# Designing a minibinder for an Asgard DUF47 family protein

The target was a DUF47 family protein from the Asgard group.

Target sequence: MFGRKNKRKEKDKEKSKKQDIVDEGDSEALRLLRANISNYYGYKNKDVRQSSDIAFREHLLELLRNASDGMSKVHELLIHSQLITTWGLVGEIKKKLEKLRREVANTDYHKSTFFDIDDVEGPNGIDLSILYLLEIEILDIAVDLKERVAKANTNLEEMMLENAEDDVKILSSIVNSFEQTLSDRNELIRAFEKMVL

Starting binder: MRRRRRSGRRRSGDFRALRRLMALLRKILRAAEDRGSLNKEEVREFIEELKDLADIVKKSGNRDLRAIFRFIKKLLRKLEKYLKR

Structure prediction before any mutation:
Amino acid sequence: MFGRKNKRKEKDKEKSKKQDIVDEGDSEALRLLRANISNYYGYKNKDVRQSSDIAFREHLLELLRNASDGMSKVHELLIHSQLITTWGLVGEIKKKLEKLRREVANTDYHKSTFFDIDDVEGPNGIDLSILYLLEIEILDIAVDLKERVAKANTNLEEMMLENAEDDVKILSSIVNSFEQTLSDRNELIRAFEKMVL
Amino acid sequence: MRRRRRSGRRRSGDFRALRRLMALLRKILRAAEDRGSLNKEEVREFIEELKDLADIVKKSGNRDLRAIFRFIKKLLRKLEKYLKR
Repeated sequence: MFGRKNKRKEKDKEKSKKQDIVDEGDSEALRLLRANISNYYGYKNKDVRQSSDIAFREHLLELLRNASDGMSKVHELLIHSQLITTWGLVGEIKKKLEKLRREVANTDYHKSTFFDIDDVEGPNGIDLSILYLLEIEILDIAVDLKERVAKANTNLEEMMLENAEDDVKILSSIVNSFEQTLSDRNELIRAFEKMVL
Repeated sequence: MRRRRRSGRRRSGDFRALRRLMALLRKILRAAEDRGSLNKEEVREFIEELKDLADIVKKSGNRDLRAIFRFIKKLLRKLEKYLKR
């Protein structure tokens, strides 16, 4: 009887805590991130900050894995079609996707206190809305990549070869944008300590 | 798949301002790292670029850019304080 009452009080506390996590403000980017990523709550509450980062990065790894698989199929179809002028750039895209997967999996924040401090938006902190804007932009680019890889595969499967070189150039540009935006996101977290200037 | 039709123009403007902000931040951090400190001429240049970006963001009237504007103002205060040292 005693244990049941204590268990209910602890669940009420945890429920109230989750409510506070969700009520982080009116950022549209944060709302979209929460809608797209399971176990992602944002970075205001220290208790879920690290798990939100992990959830975000795990989501990116799945998207990058899907992109890598699709690019391998594009590569095979380009070889079969003997479109030799595309082979070098496709190889570069595949290498960059593998590099990005390693960077996301092994992200190093260089001793940033971002995950350890209670209030990351204090006088020397960052505006979390900036971080959410970067993260939702990364997801937007990943969706664009998925769609363009699928389109390139469809074109090649249907022997519509005239688009192949342009498709590969567009894919390269999208992957570069992903890389740059991911770098910006990670630098913002790393810069948390450096903005004490 | 239809996100551009929903808010494409606004999102494009947000991304451009955000990229400019991150490029400026990266320049500031790189300059500080390379020398261990910022010289005052570099700080003045960074302040002018940040003020230009702040004006663009403020002039847009875009509510989604308020976070970018607030962050720019925070950076400006820090850099201006640095010049007075």

Every structure and binding outcome here was predicted by computer rather than measured.

## Basic residues on the binder's helices and N-terminal loop

The first candidate combined R26A and K78H. Arg26, on binder helix 1, had formed a salt bridge with the target's Asp184, while Lys78, on helix 3, lay against the target's Met195 and hydrogen-bonded to its backbone. The pair was predicted to be harmful, so the starting design remained the running best. No reliable docking emerged. Losing either long, basic side chain could have been responsible.

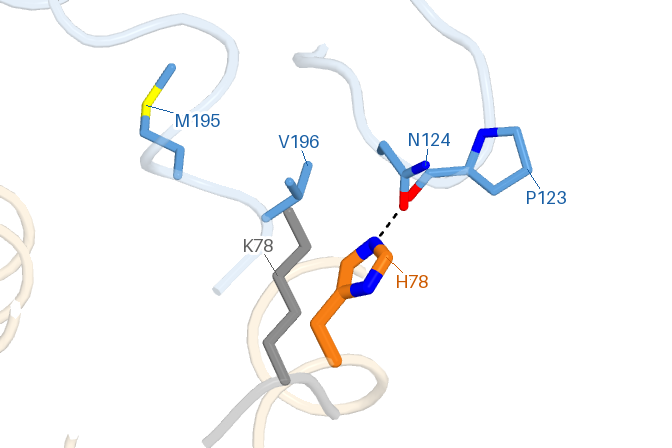
The K78H swap near target Pro123, Asn124, Met195 and Val196, with the old side chain gray, the new one orange and target residues blue. The close-ups each come from a single predicted structure, whose polar contacts are dashed; the text counts only contacts that most of the models share.

Next came R2L, in the binder's N-terminal loop, where Arg2 had no lasting partner. The swap was predicted to be harmless but no improvement, and was not kept. Leu2 only grazed the target's Ala35 and Asn36, probably burying too little surface to matter.

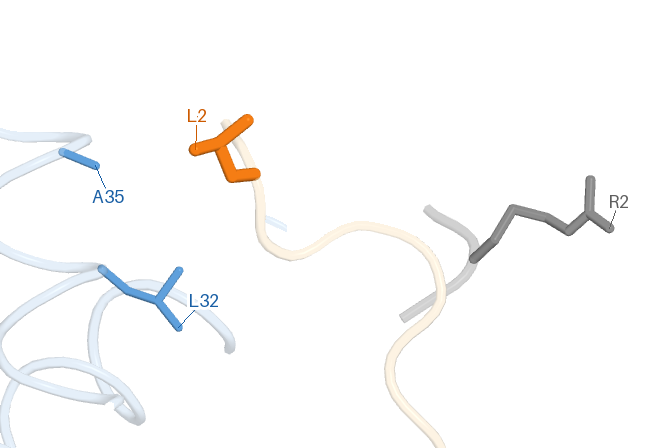
R2L near target Leu32 and Ala35, with the old binder superimposed on the new pose.

R63L replaced a helix 3 arginine that also lacked a steady contact. The prediction hardly moved, and Arg63 stayed. Leucine did not engage the target either, which may explain the neutral result, although the binder picked up contacts elsewhere.

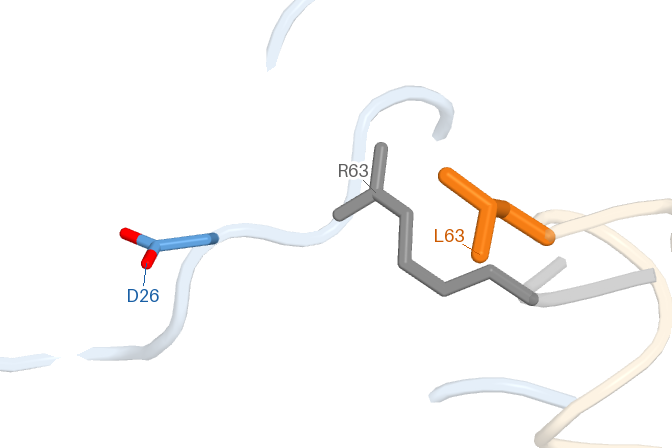
R63L beside target Asp26.

## Opposite the target's loops and C-terminus

A32K lengthened a helix 1 side chain that had made no consistent contact. This swap was predicted to be helpful, and the candidate became the running best. Lys32 hydrogen-bonded to the backbone of the target's Val196 and rested against Leu197, while binder Leu25 met target Met195. Lysine plausibly supplied the reach that alanine lacked, with an amine suited to backbone carbonyls and a hydrocarbon stem suited to leucine.

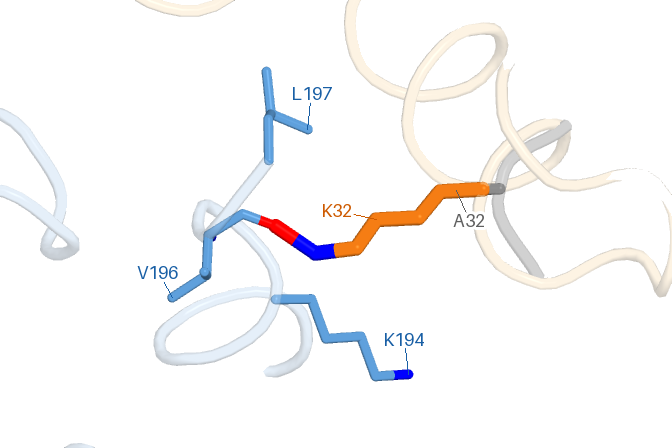
A32K with target Lys194, Val196 and Leu197, the old binder overlaid on the new pose.

On that background, A67L enlarged a helix 3 alanine that sat against the target's Ser129. It too came out as helpful in the prediction and was carried forward. Leu67 leaned on the target's Asp26 and Ser27, and its neighbours joined in: Arg63 touched Asp26, and Asp64 hydrogen-bonded to Ser27. Engaging this loop apparently outweighed losses elsewhere, including the contact between binder Phe71 and target Met195.

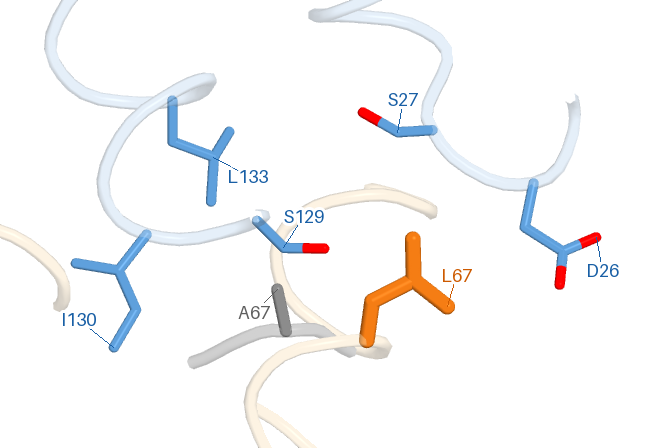
A67L among target Asp26, Ser27, Ser129, Ile130 and Leu133.

R2L then returned on the new running best, where Arg2 was still unengaged. Again it was predicted to be harmless, with no real gain, and was left behind. Leu2 now touched the target's Asn36 and made a backbone hydrogen bond with it. A contact from a presumably mobile terminus may be worth little.

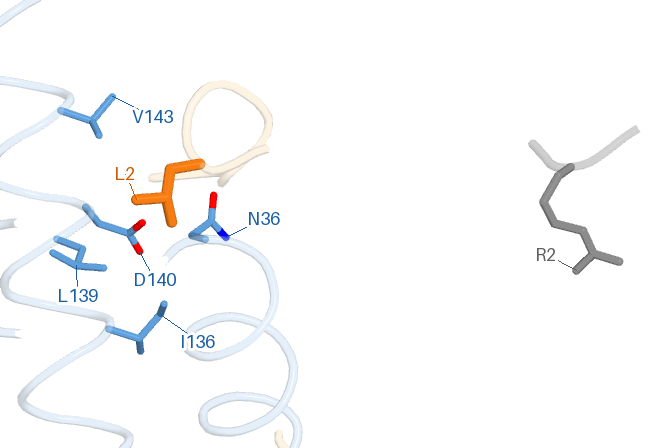
R2L near target Asn36, Ile136, Leu139 and Asp140, with the old binder fitted onto the new pose.

In K74Y, the outgoing helix 3 lysine had hydrogen-bonded to the backbone of the target's Gly122. The predicted effect was harmful, and lysine was retained. Tyr74 lay against the target's Pro123 and bonded to Asn124, but binder Lys78 lost its bond to the Pro123 backbone. This glycine-rich loop may accommodate flexible amines better than a rigid ring.

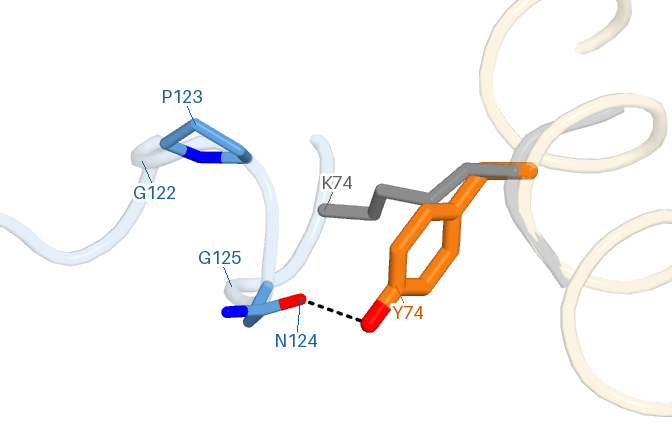
K74Y beside the target's Gly122, Pro123, Asn124 and Gly125.

## The contact faces of helices 1 and 3

F15S removed a helix 1 ring that had rested on the target's Glu137. It was predicted to be very harmful and was dropped. Ser15 hydrogen-bonded to the same glutamate, but the binder shifted, separating its Met22 from target Leu188 and breaking its Asp64 bond to target Ser27. The ring's bulk probably helped seat the helix in a way that a small polar group could not.

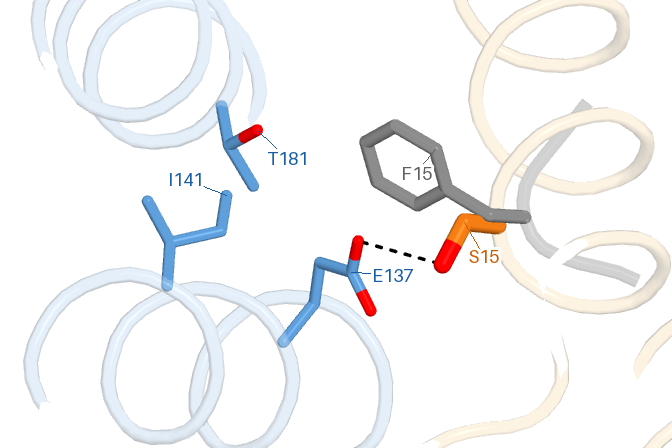
F15S with target Glu137, Ile141 and Thr181.

R26D reversed the charge of the binder arginine that paired with the target's Asp184, hydrogen-bonded to Ser183 and lay along Glu187. The model rated this severely harmful, and Arg26 stayed. The new aspartate held no stable contact. It was probably both too short and repelled by the acidic patch. The earlier candidate containing R26A was also consistent with a need for arginine here.

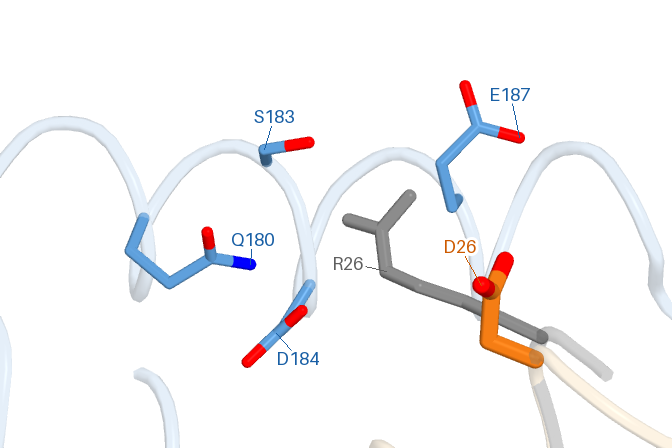
R26D opposite target Gln180, Ser183, Asp184 and Glu187.

Another candidate paired R6K with L79N. The binder's loop residue Arg6 had no regular partner, whereas Leu79 on helix 3 touched the target's Leu197. Together the swaps were predicted to be very harmful, and neither was kept. The binder could no longer be placed with confidence. Losing a hydrophobic contact seemed a likelier cause than the conservative loop change, but neither was tested alone.

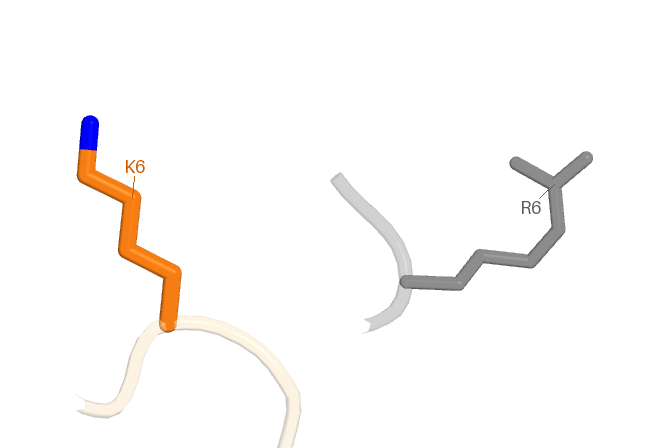
R6K, with the variant overlaid on the earlier pose and no target residue near enough to draw.

F71I exchanged the helix 3 ring lying across the target's Ile126, Asp127 and Ile130 for a smaller, branched side chain. The prediction was strongly harmful, leaving the running best unchanged. No convincing binding mode remained. Hydrophobicity alone seemed insufficient here, perhaps because only a broad side chain could span this surface.

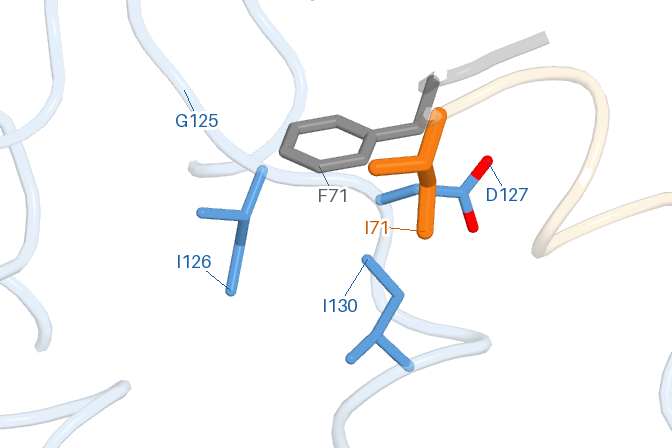
F71I near target Ile126, Asp127 and Ile130, with the variant superimposed on the earlier pose.

D64I replaced a helix 3 aspartate that hydrogen-bonded to the target's Ser27 and the backbone of Glu28 and Ala29, and also touched Leu133. This candidate was predicted to be very harmful and was discarded. Ile64 kept only the Leu133 contact, the binder moved, and its Ile68 left the target's Ser129 and Ile130. The carboxylate had probably capped exposed backbone amides at the start of a target helix, which isoleucine cannot do.

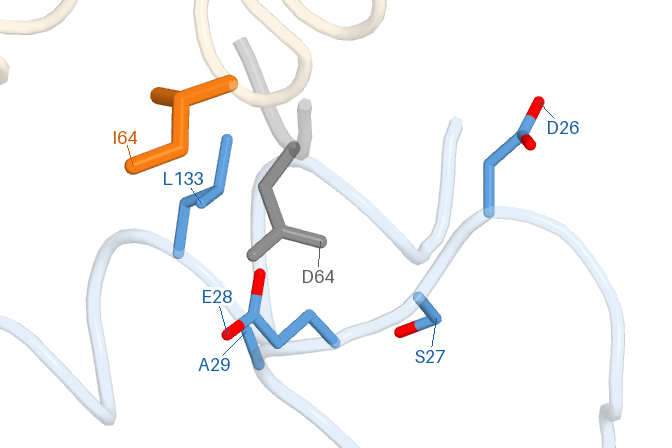
D64I with target Ser27, Glu28, Ala29 and Leu133.

F15S was then combined with D64A, removing both the ring on target Glu137 and the carboxylate at target Ser27, Glu28 and Ala29. Predicted to be highly harmful, this pair was also set aside. The model found no dependable arrangement for the complex. That fitted the earlier results at both positions, although alanine's own share could not be separated.

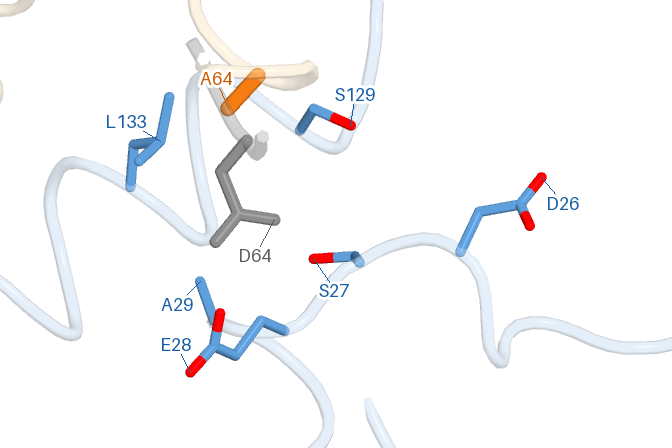
D64A near target Ser27, Glu28 and Ala29, with the variant placed on the earlier pose.

## Around the target's Ser129, Thr181 and Leu197

L67N and L75Y came together on helix 3. Leu67 had leaned on the target's Asp26 and Ser27, while Leu75 only brushed Leu197. The combination was predicted to be helpful and became the running best. Asn67 hydrogen-bonded to target Ser129. Tyr75 spread across target Met195, Val196 and Leu197 and bonded to the Met195 backbone. A ring with a hydroxyl plausibly suited that hydrophobic tail, as an amide suited the serine, but neither swap could be credited individually.

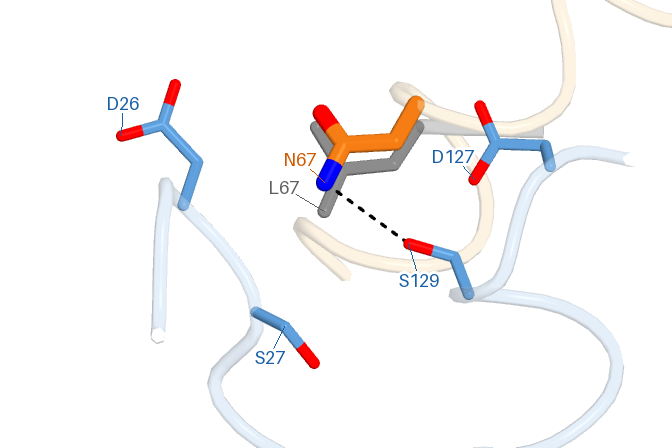
L67N among target Asp26, Ser27, Asp127 and Ser129.

R19Y and L79E altered the helix 1 arginine that hydrogen-bonded to target Thr181 and the helix 3 leucine touching target Leu197. Their joint effect was predicted to be very harmful, and they were rejected. Neither new side chain found a steady partner. The binder shifted, and although its Glu33 gained a salt bridge to target Lys194, its Leu21 and Met22 lost contact with target Ile130 and Leu188, respectively. Both candidates with a polar residue at 79 fared badly, suggesting a hydrophobic preference, though each carried another swap.

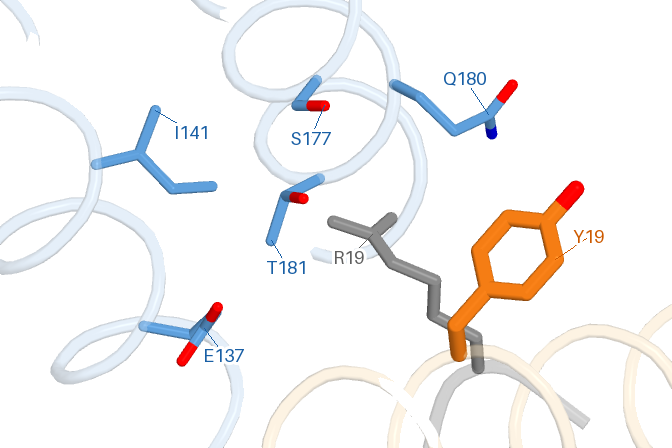
R19Y near target Glu137, Ser177, Gln180 and Thr181.

## The whole interface

The best design overall carried A32K, A67N and L75Y relative to the start. Its predicted binding was far better, and its interface was modelled with confidence.

Final binder: MRRRRRSGRRRSGDFRALRRLMALLRKILRAKEDRGSLNKEEVREFIEELKDLADIVKKSGNRDLRNIFRFIKKYLRKLEKYLKR

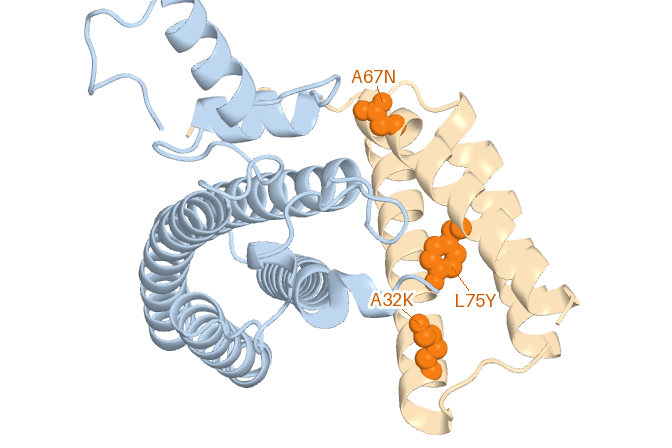
The final complex, with the target pale blue, the binder pale orange and side chains that differ from the start as orange spheres.

The predictions favored a binder that laid helices 1 and 3 over the target's hydrophobic Ile130, Leu133, Leu134, Leu188 and Met195, using leucines, Met22 and Ile68 at positions that were never varied. Single swaps gave the clearest support for aromatic bulk at binder positions 15 and 71, arginine at 26 facing target Asp184, and aspartate at 64 accepting hydrogen bonds from target Ser27 through Ala29.

Around that core, they favored lysines at binder positions 32 and 74, reaching the backbone of target loops. Position 67 improved with leucine and also accommodated asparagine alongside Tyr75. Support for binder Tyr75 and Leu79 against the target's tail, and for retaining Arg19 and Lys78, came only from paired swaps.

The predictions argued against shrinking either interface phenylalanine, placing an acid opposite target Asp184, making binder position 64 hydrophobic or putting tyrosine at 74. Leucine at the peripheral binder positions 2 and 63 offered no predicted gain.